# Se/S carrier protein-like domain: nanobody binder, step by step

The target is a Se/S carrier protein-like domain-containing protein from Eubacteriales.

Target sequence, possibly one domain of the full protein: MYFIVLRSATAAEKARKILSGYKISSTTGKITTSKGCRFGIYTEHDPDKTCRLLSLGGLNCMEIRNGGDAG

Starting nanobody (VHH), numbered sequentially along the chain: QVQLVESGGGLVQAGGSLRLSCAASGFTDDDYVTAWYRQAPGKEREWVAAIDSSGDTTKYADSVKGRFTISRDNAKNTVYLQMNSLKPEDTAVYYCYVRASRPYWGQGTQVTVSA

Predicted starting complex, target first:
Amino acid sequence: MYFIVLRSATAAEKARKILSGYKISSTTGKITTSKGCRFGIYTEHDPDKTCRLLSLGGLNCMEIRNGGDAG
Amino acid sequence: QVQLVESGGGLVQAGGSLRLSCAASGFTDDDYVTAWYRQAPGKEREWVAAIDSSGDTTKYADSVKGRFTISRDNAKNTVYLQMNSLKPEDTAVYYCYVRASRPYWGQGTQVTVSA
Repeated sequence: MYFIVLRSATAAEKARKILSGYKISSTTGKITTSKGCRFGIYTEHDPDKTCRLLSLGGLNCMEIRNGGDAG
Repeated sequence: QVQLVESGGGLVQAGGSLRLSCAASGFTDDDYVTAWYRQAPGKEREWVAAIDSSGDTTKYADSVKGRFTISRDNAKNTVYLQMNSLKPEDTAVYYCYVRASRPYWGQGTQVTVSA
């Protein structure tokens, strides 16, 4: 399970819609880090491919957090 | 180390054309996306166009469709943005962006479109 950080909750919802068109499941979410609240999407799919697809749709993946600790 | 160098910006009258280039170096990834973003004074940075590493997939913001064309020359490791029918609202700093395993940003090139 990966959490992909995006710039806003609005960007996270757009990301979910873009990925749905590619048959990549994801769920929007929010996590608290030492540097504050982060918005993004949870996905089990390869985060590098996911972020390349999001970039084609105009979204910048700011950080990729991996492992079960993402929430 | 990866470097992205934008060029081709300048001053042009409305209705004119410019071609931006983004030359990449130090880049080892085989699968990546290149995009152009722009930022006008007082506005947030906005996505303009994107192209995948093969050149087969291109995408455009609605505000530029039919006027701008993104293309690539893989022999030169360079991506182009052909901007036609320019409008004053296209005035911005244009940034090259590459998404591989991590993002890379260029320093930007100014485009100014006068009425």

The structures here are computed models, and every effect on binding is likewise a computational call, drawn from how a structure prediction model rates the interface, not a measurement.

## Step 1: A50M

A50 sits in CDR2 of the binder, where its small methyl side chain packs against L56 of the target. The replacement puts a longer, flexible, still hydrophobic side chain in the same place.

Owing to A50M, the complex is predicted to weaken sharply, and the baseline stays as it is. The model no longer settles on a reliable placement for the binder, so there are no new contacts to read. Methionine is as greasy as the spot seems to require, so the likelier problem is size: the extra length may not fit where alanine sits close to L56.

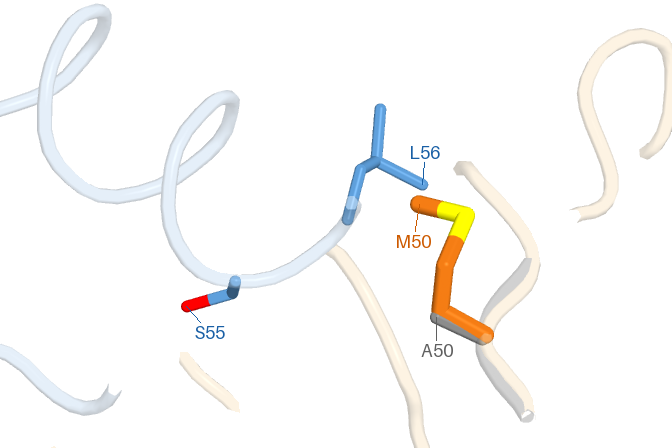
Close-up of A50M modelled onto the earlier design's pose, with the old side chain in gray, the new one in orange and target residues S55 and L56 in blue. These views use one predicted model apiece and draw its polar contacts as dashes; the description keeps to bonds found in a majority of the models.

## Step 2: D31G and P103D

D31, in CDR1, packs on the target's R52 and forms a salt bridge with it. P103, in CDR3, has no steady contact with the target. This step removes the side chain at 31 and introduces a negative charge at 103.

The verdict on D31G with P103D is strongly reduced binding, as predicted, and the baseline is kept. The binder's position becomes uncertain in the model. Losing the acid that pairs with R52 is a plausible cause, since glycine can offer neither charge nor side-chain packing. The two replacements are made together, though, so P103D may share the blame.

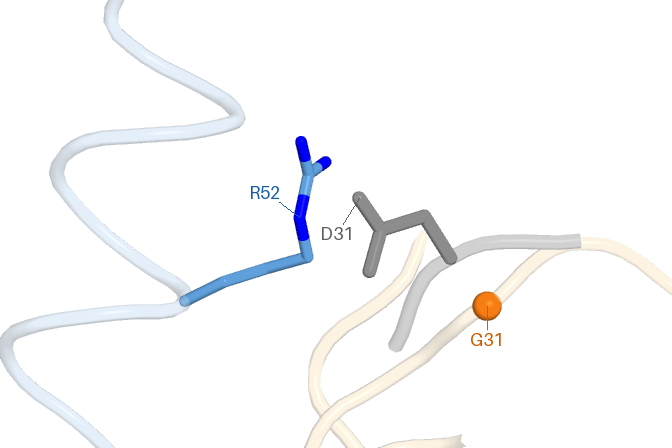
Close-up of D31G modelled onto the earlier design's pose, with target residue R52.

## Step 3: S101D

S101 is a CDR3 residue that only grazes D48 of the target. The replacement swaps a small polar side chain for an acidic one.

Were the binder to take on S101D, the predicted result would be essentially no change in binding, so the baseline does not move. D101 makes glancing contact with both D48 and R52. Nearby, D29 of the binder gains a salt bridge with R52, while D31 gives up its packing there and makes a backbone hydrogen bond to it instead. A new acid near one target acid and one target arginine may be repelled by the first and attracted by the second, which would fit a neutral result.

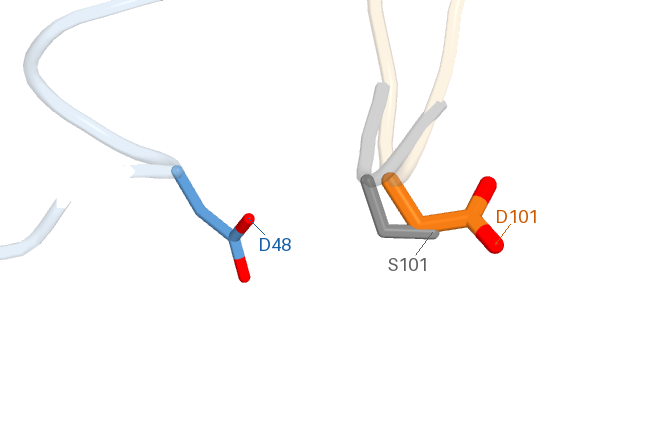
Close-up of S101D, with target residue D48.

## Step 4: Y32T

Y32 lies in CDR1, next to D31, and has only slight contact with the target's R52. Threonine is much smaller and has no aromatic ring.

Owing to Y32T, the complex is predicted to strengthen, and the replacement is carried forward into the baseline. T32 itself has no steady contact with the target. The visible change is next door, where the backbone of D31 now hydrogen-bonds to R52. Perhaps the smaller side chain gives D31 more freedom to approach, but the contacts alone do not prove it.

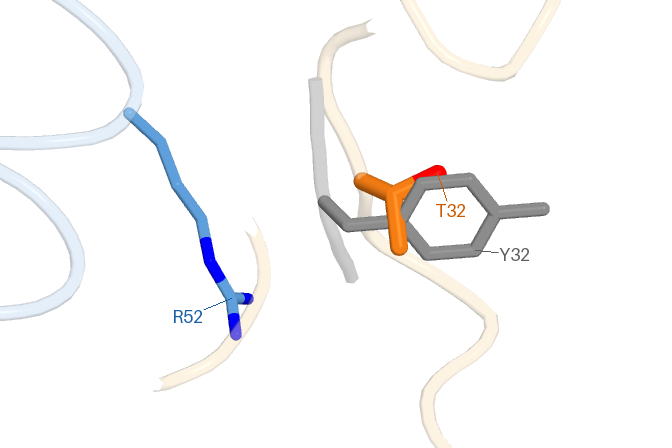
Close-up of Y32T, with target residue R52.

## Step 5: D52N and R99K

D52, in CDR2, packs on the target's L56. R99, in CDR3, reaches across C51, R52 and S55 and hydrogen-bonds to the backbone of C61. One replacement neutralizes an acid; the other keeps a positive charge but changes the shape of the group carrying it.

The verdict on D52N with R99K is a large predicted loss of binding, and the baseline stands. No dependable pose remains to show what N52 or K99 would touch. Lysine lacks arginine's broad, flat end group, which could matter at a position with so many contacts, but this pair cannot show which replacement does the damage.

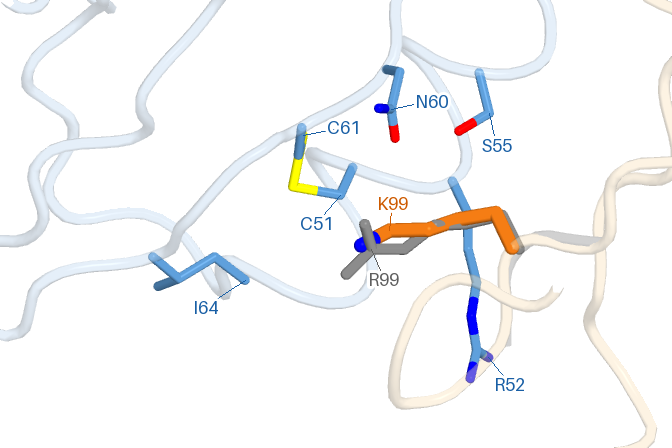
Close-up of R99K modelled onto the earlier design's pose, with target residues C51, R52, S55, N60, C61 and I64.

## Step 6: V33S

V33, in CDR1, packs on three target residues: R52, S55 and L56. Serine is somewhat smaller and exchanges a hydrocarbon surface for a hydroxyl group.

Were the binder to take on V33S, the predicted result would be a severe loss of binding, and the baseline is unchanged. The model cannot place this variant with confidence. The likely reason is the loss of hydrophobic surface, particularly against L56, where a polar hydroxyl is a poor substitute.

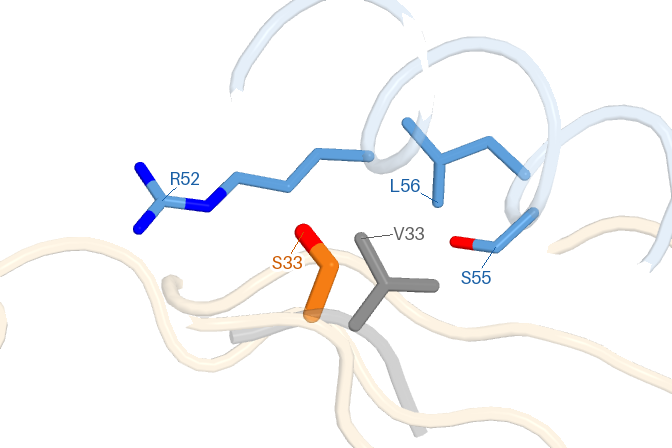
Close-up of V33S, with target residues R52, S55 and L56.

## Step 7: T57D

T57 is another CDR2 residue that packs on the target's L56. Aspartate is similar in size but carries a negative charge.

Owing to T57D, the complex is predicted to weaken, though not as drastically as with V33S, and the baseline remains. D57 still packs on L56 and adds a hydrogen bond to Y22 of the target. Elsewhere, the binder's Y37 gains a hydrogen bond to N60 and W47 packs on G57, but R99 loses its hydrogen bond to the backbone of C61. So more contacts do not mean a better rating here. A charge held against a leucine is a probable cost.

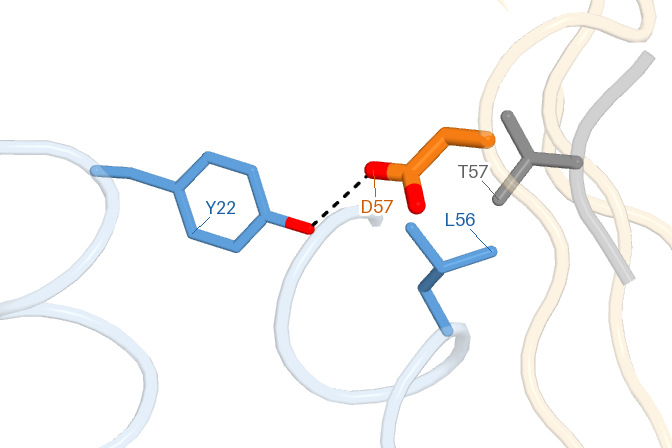
Close-up of T57D, with target residues Y22 and L56.

## Step 8: Y97S

Y97, in CDR3, packs on the target's N60 and hydrogen-bonds to both N60 and S55. Serine keeps a hydroxyl group but loses the aromatic ring and most of the reach.

The verdict on Y97S is reduced binding, by prediction, and the baseline holds. S97 has no steady contact with the target, so the packing and both hydrogen bonds disappear. Its hydroxyl is probably too close to the binder's own backbone to replace them.

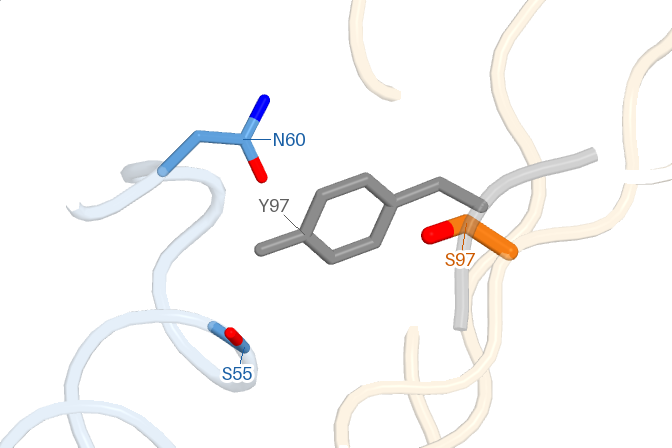
Close-up of Y97S, with target residues S55 and N60.

## Step 9: R99Q

R99 still packs on C51, R52 and S55 of the target and hydrogen-bonds to the backbone of C61. Glutamine is polar like arginine, but shorter and uncharged.

Were the binder to take on R99Q, the predicted result would be a loss of binding, and the baseline is retained. Q99 packs on the same three residues, but the hydrogen bond to C61 is gone, as is the one from Y97 to S55. Packing alone therefore seems insufficient here, and the shorter side chain may not reach C61.

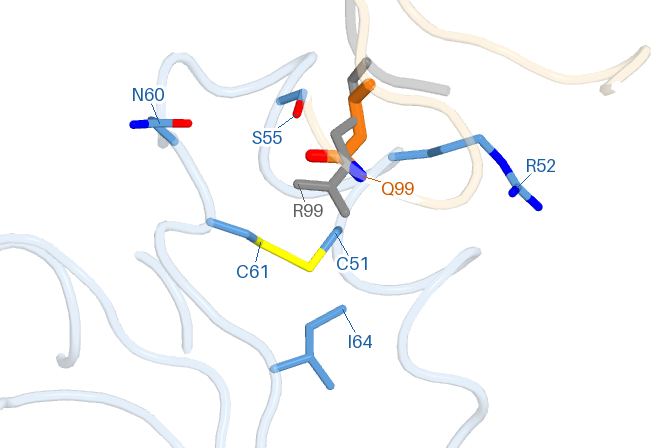
Close-up of R99Q, with target residues C51, R52, S55, N60, C61 and I64.

## Step 10: I51F and T57Y

Both positions are in CDR2. I51 barely meets the target's L56, while T57 packs on it. Each replacement installs a much larger aromatic side chain.

Owing to I51F with T57Y, the complex is predicted to weaken greatly, and the baseline is not altered. The binder's placement is no longer trustworthy in the model. Two bulky rings may overcrowd the area around L56, but the step does not reveal whether one of them alone would do so.

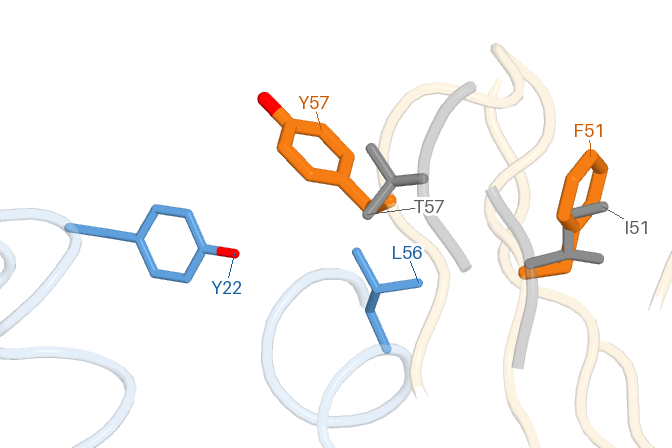
Close-up of I51F and T57Y modelled onto the earlier design's pose, with target residues Y22 and L56.

## Step 11: D31E

In the current baseline, D31 holds the target's R52 through a salt bridge and a backbone hydrogen bond. Glutamate keeps the negative charge and is one carbon longer.

The verdict on D31E is improved binding, again as a prediction, and E31 joins the baseline. E31 keeps the salt bridge and now packs on R52, although the backbone hydrogen bond is no longer seen. W47, a framework residue, also packs on the target's G57. The extra length probably lets the side chain cover more of R52 without giving up the charge pairing.

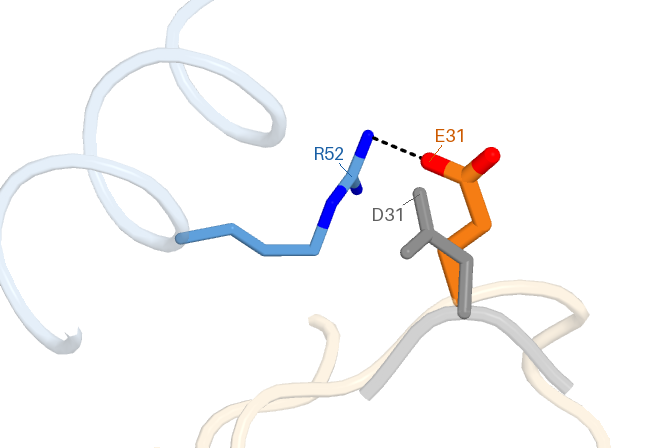
Close-up of D31E, with target residue R52.

## Step 12: A50K and Y97R

A50 packs on the target's L56 from CDR2. Y97 packs on N60 from CDR3 and hydrogen-bonds to N60 and S55. Both replacements bring in long, positively charged side chains.

Were the binder to take on A50K with Y97R, the predicted result would be a heavy loss of binding, and the baseline stays put. No reliable pose survives. A charged lysine beside L56 and the loss of tyrosine's ring near N60 are both plausible faults, and the pair leaves them unseparated.

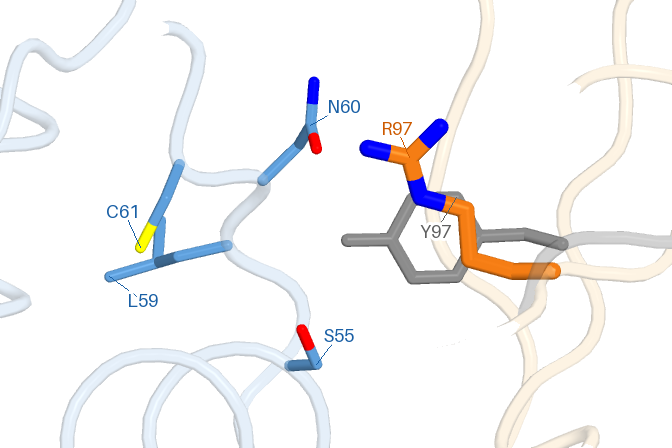
Close-up of Y97R modelled onto the earlier design's pose, with target residues S55, L59, N60 and C61.

## Step 13: R99K

Here the lysine replacement is made alone. In this baseline R99 packs on C51, R52 and S55 of the target, and hydrogen-bonds to N60 and to the backbone of C61.

Owing to R99K, the complex is predicted to weaken severely, and the baseline is untouched. The model again loses a clear placement. As the positive charge is preserved, charge alone cannot be what makes R99 useful; its broader end group, able to hydrogen-bond in several directions, is the better candidate. This replacement is enough to cause a large drop by itself, which leaves the part played by D52N in step 5 unknown.

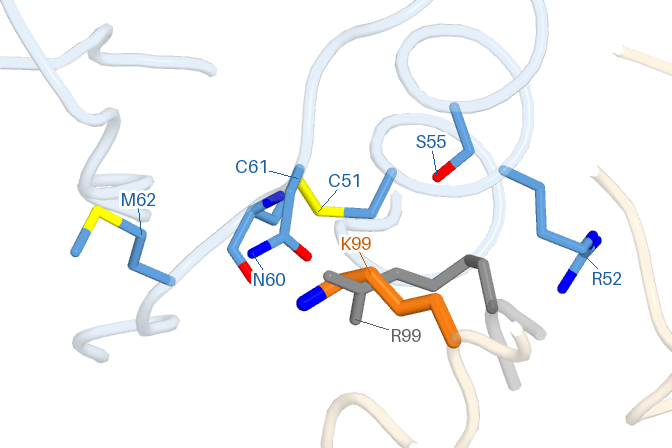
Close-up of R99K modelled onto the earlier design's pose, with target residues C51, R52, S55, N60, C61 and M62.

## Step 14: D52E

D52 packs on the target's L56 from CDR2. Glutamate has the same charge and one more carbon.

The verdict on D52E is practically unchanged binding, as predicted, so the baseline is not replaced. E52 packs on L56 just as D52 does. The extra length appears to be tolerated without bringing any new contact.

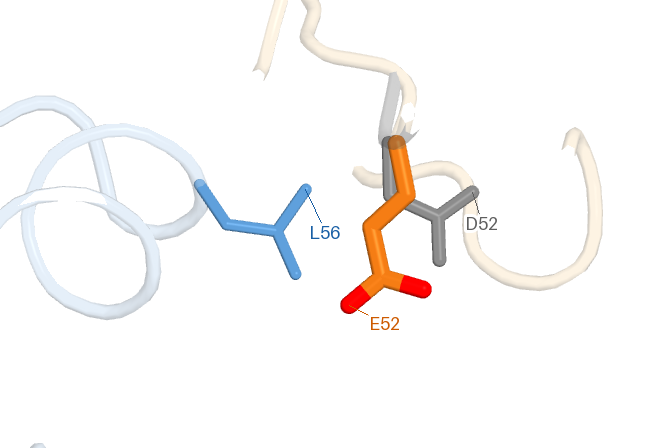
Close-up of D52E, with target residue L56.

## Step 15: R99Q

Glutamine returns at position 99, now in a baseline with E31, where R99 hydrogen-bonds to N60 as well as to the backbone of C61.

Were the binder to take on R99Q, the predicted result would be a large loss of binding, greater than in step 9, and the baseline persists. Q99 still packs on C51, R52 and S55, but both of R99's hydrogen bonds vanish. Y97 loses its own to S55 and N60, and W47 no longer packs on G57. With more depending on R99 in this baseline, the shorter, neutral side chain probably has more to lose.

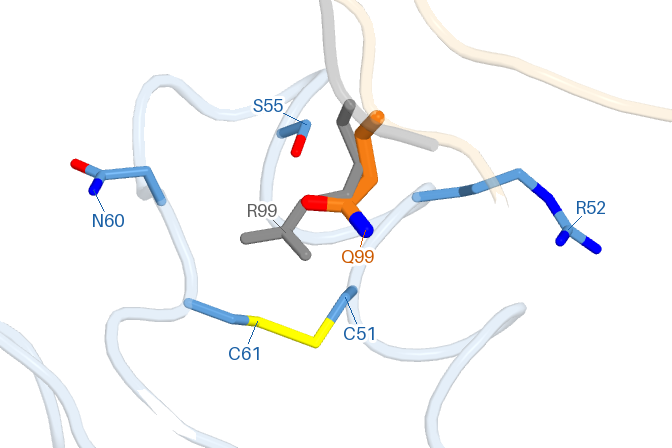
Close-up of R99Q, with target residues C51, R52, S55, N60 and C61.

## Step 16: Y97R

This step tests the arginine at 97 without any change at 50. Y97 packs on the target's N60 and hydrogen-bonds to N60 and S55.

Owing to Y97R, the complex is predicted to weaken drastically, and the baseline remains in place. The pose is lost, so R97's contacts cannot be judged. Arginine can form hydrogen bonds, but it is charged and lacks tyrosine's aromatic ring, which suggests that polarity alone does not suit this spot. Y97R also suffices for a drop as large as that in step 12, so the effect of A50K stays open.

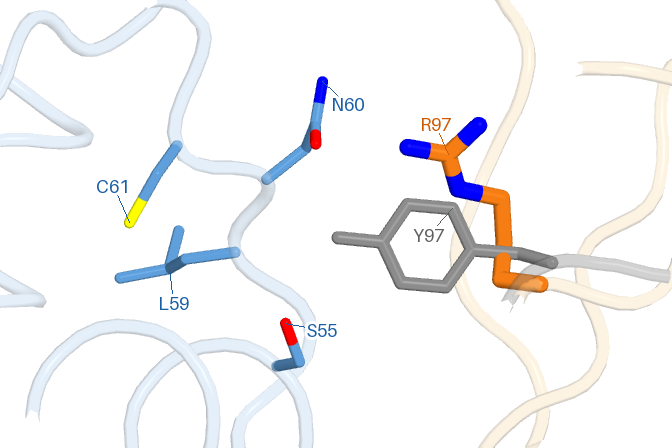
Close-up of Y97R modelled onto the earlier design's pose, with target residues S55, L59, N60 and C61.

## Step 17: R99W and S101R

R99 makes the contacts described in step 15, and S101 just brushes the target's D48. The replacements put a large aromatic side chain at 99 and a positive charge at 101, both in CDR3.

The verdict on R99W with S101R is improved binding, by prediction, and both enter the baseline. W99 packs on C51, R52, C61 and I64, and hydrogen-bonds to D48, including its backbone. R101 makes a backbone hydrogen bond to D48. Tryptophan's broad hydrophobic surface probably compensates for the lost arginine contacts, and a positive charge near D48 should be welcome. The gain belongs to the pair, as neither replacement is tested alone.

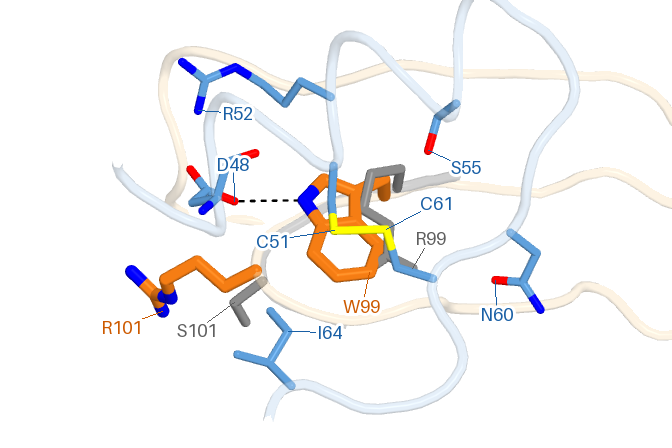
Close-up of R99W and S101R, with target residues D48, C51, R52, S55, N60, C61 and I64.

## Step 18: V33F

V33 packs on the target's R52, S55 and L56 from CDR1. Phenylalanine remains hydrophobic but is considerably larger.

Were the binder to take on V33F, the predicted result would be a profound loss of binding, and the baseline is kept. The model finds no convincing placement. Hydrophobicity is preserved, so the ring's bulk is the likely fault.

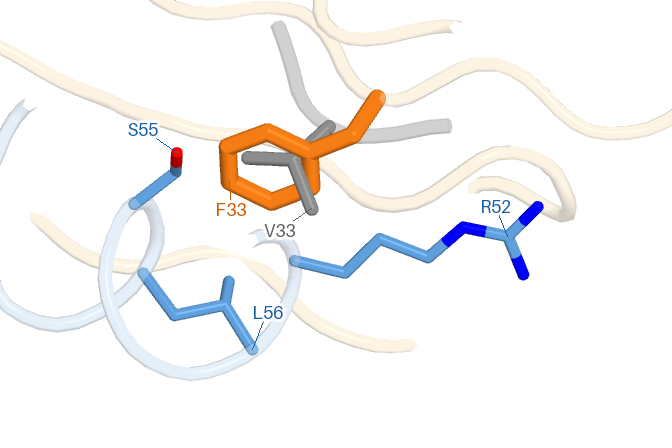
Close-up of V33F, with target residues R52, S55 and L56.

## The final design

The best design overall is the baseline from step 17, which carries D31E, Y32T, R99W and S101R.

Final nanobody: QVQLVESGGGLVQAGGSLRLSCAASGFTDDETVTAWYRQAPGKEREWVAAIDSSGDTTKYADSVKGRFTISRDNAKNTVYLQMNSLKPEDTAVYYCYVWARRPYWGQGTQVTVSA

It is predicted to bind far better than the starting design, and its modelled interface is a confident one.

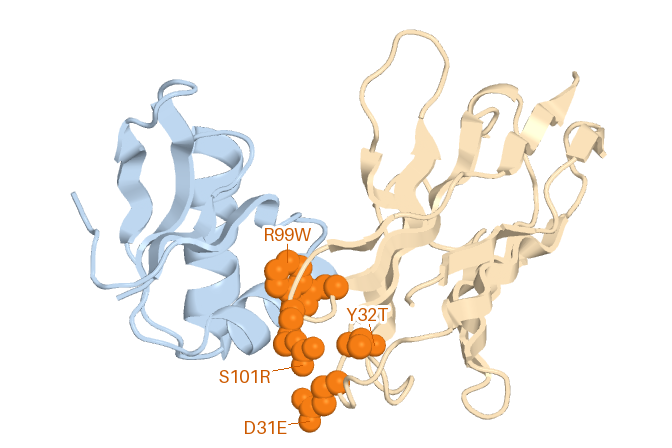
The whole final complex, with the target in pale blue, the binder in pale orange and the side chains that differ from the start as orange spheres.

## What this target wants from a binder

The predictions favor an acid at position 31 to pair with the target's R52, with glutamate preferred to aspartate. At position 32, small threonine is favored over tyrosine, even though it touches nothing steadily.

L56 calls for a close hydrophobic fit. Valine suits position 33, where both a smaller polar side chain and a larger aromatic one fail. Alanine suits position 50, and methionine there is disfavored. Threonine at 57 is better than aspartate; large aromatics at 51 and 57 fare badly together, without showing which is at fault. Position 52 accepts either acid.

In CDR3, tyrosine at 97 serves S55 and N60, and neither serine nor arginine replaces it. Position 99 needs broad contact combined with hydrogen bonding: arginine does this well, lysine and glutamine do not, and tryptophan does it in company with arginine at 101. That pairing near D48 is favored as a unit, while an acid at 101, tried in an earlier baseline, brings no gain.

What to avoid, then, is extra bulk or a misplaced charge around L56, and any trade at 97 or 99 that keeps polarity but gives up reach or surface.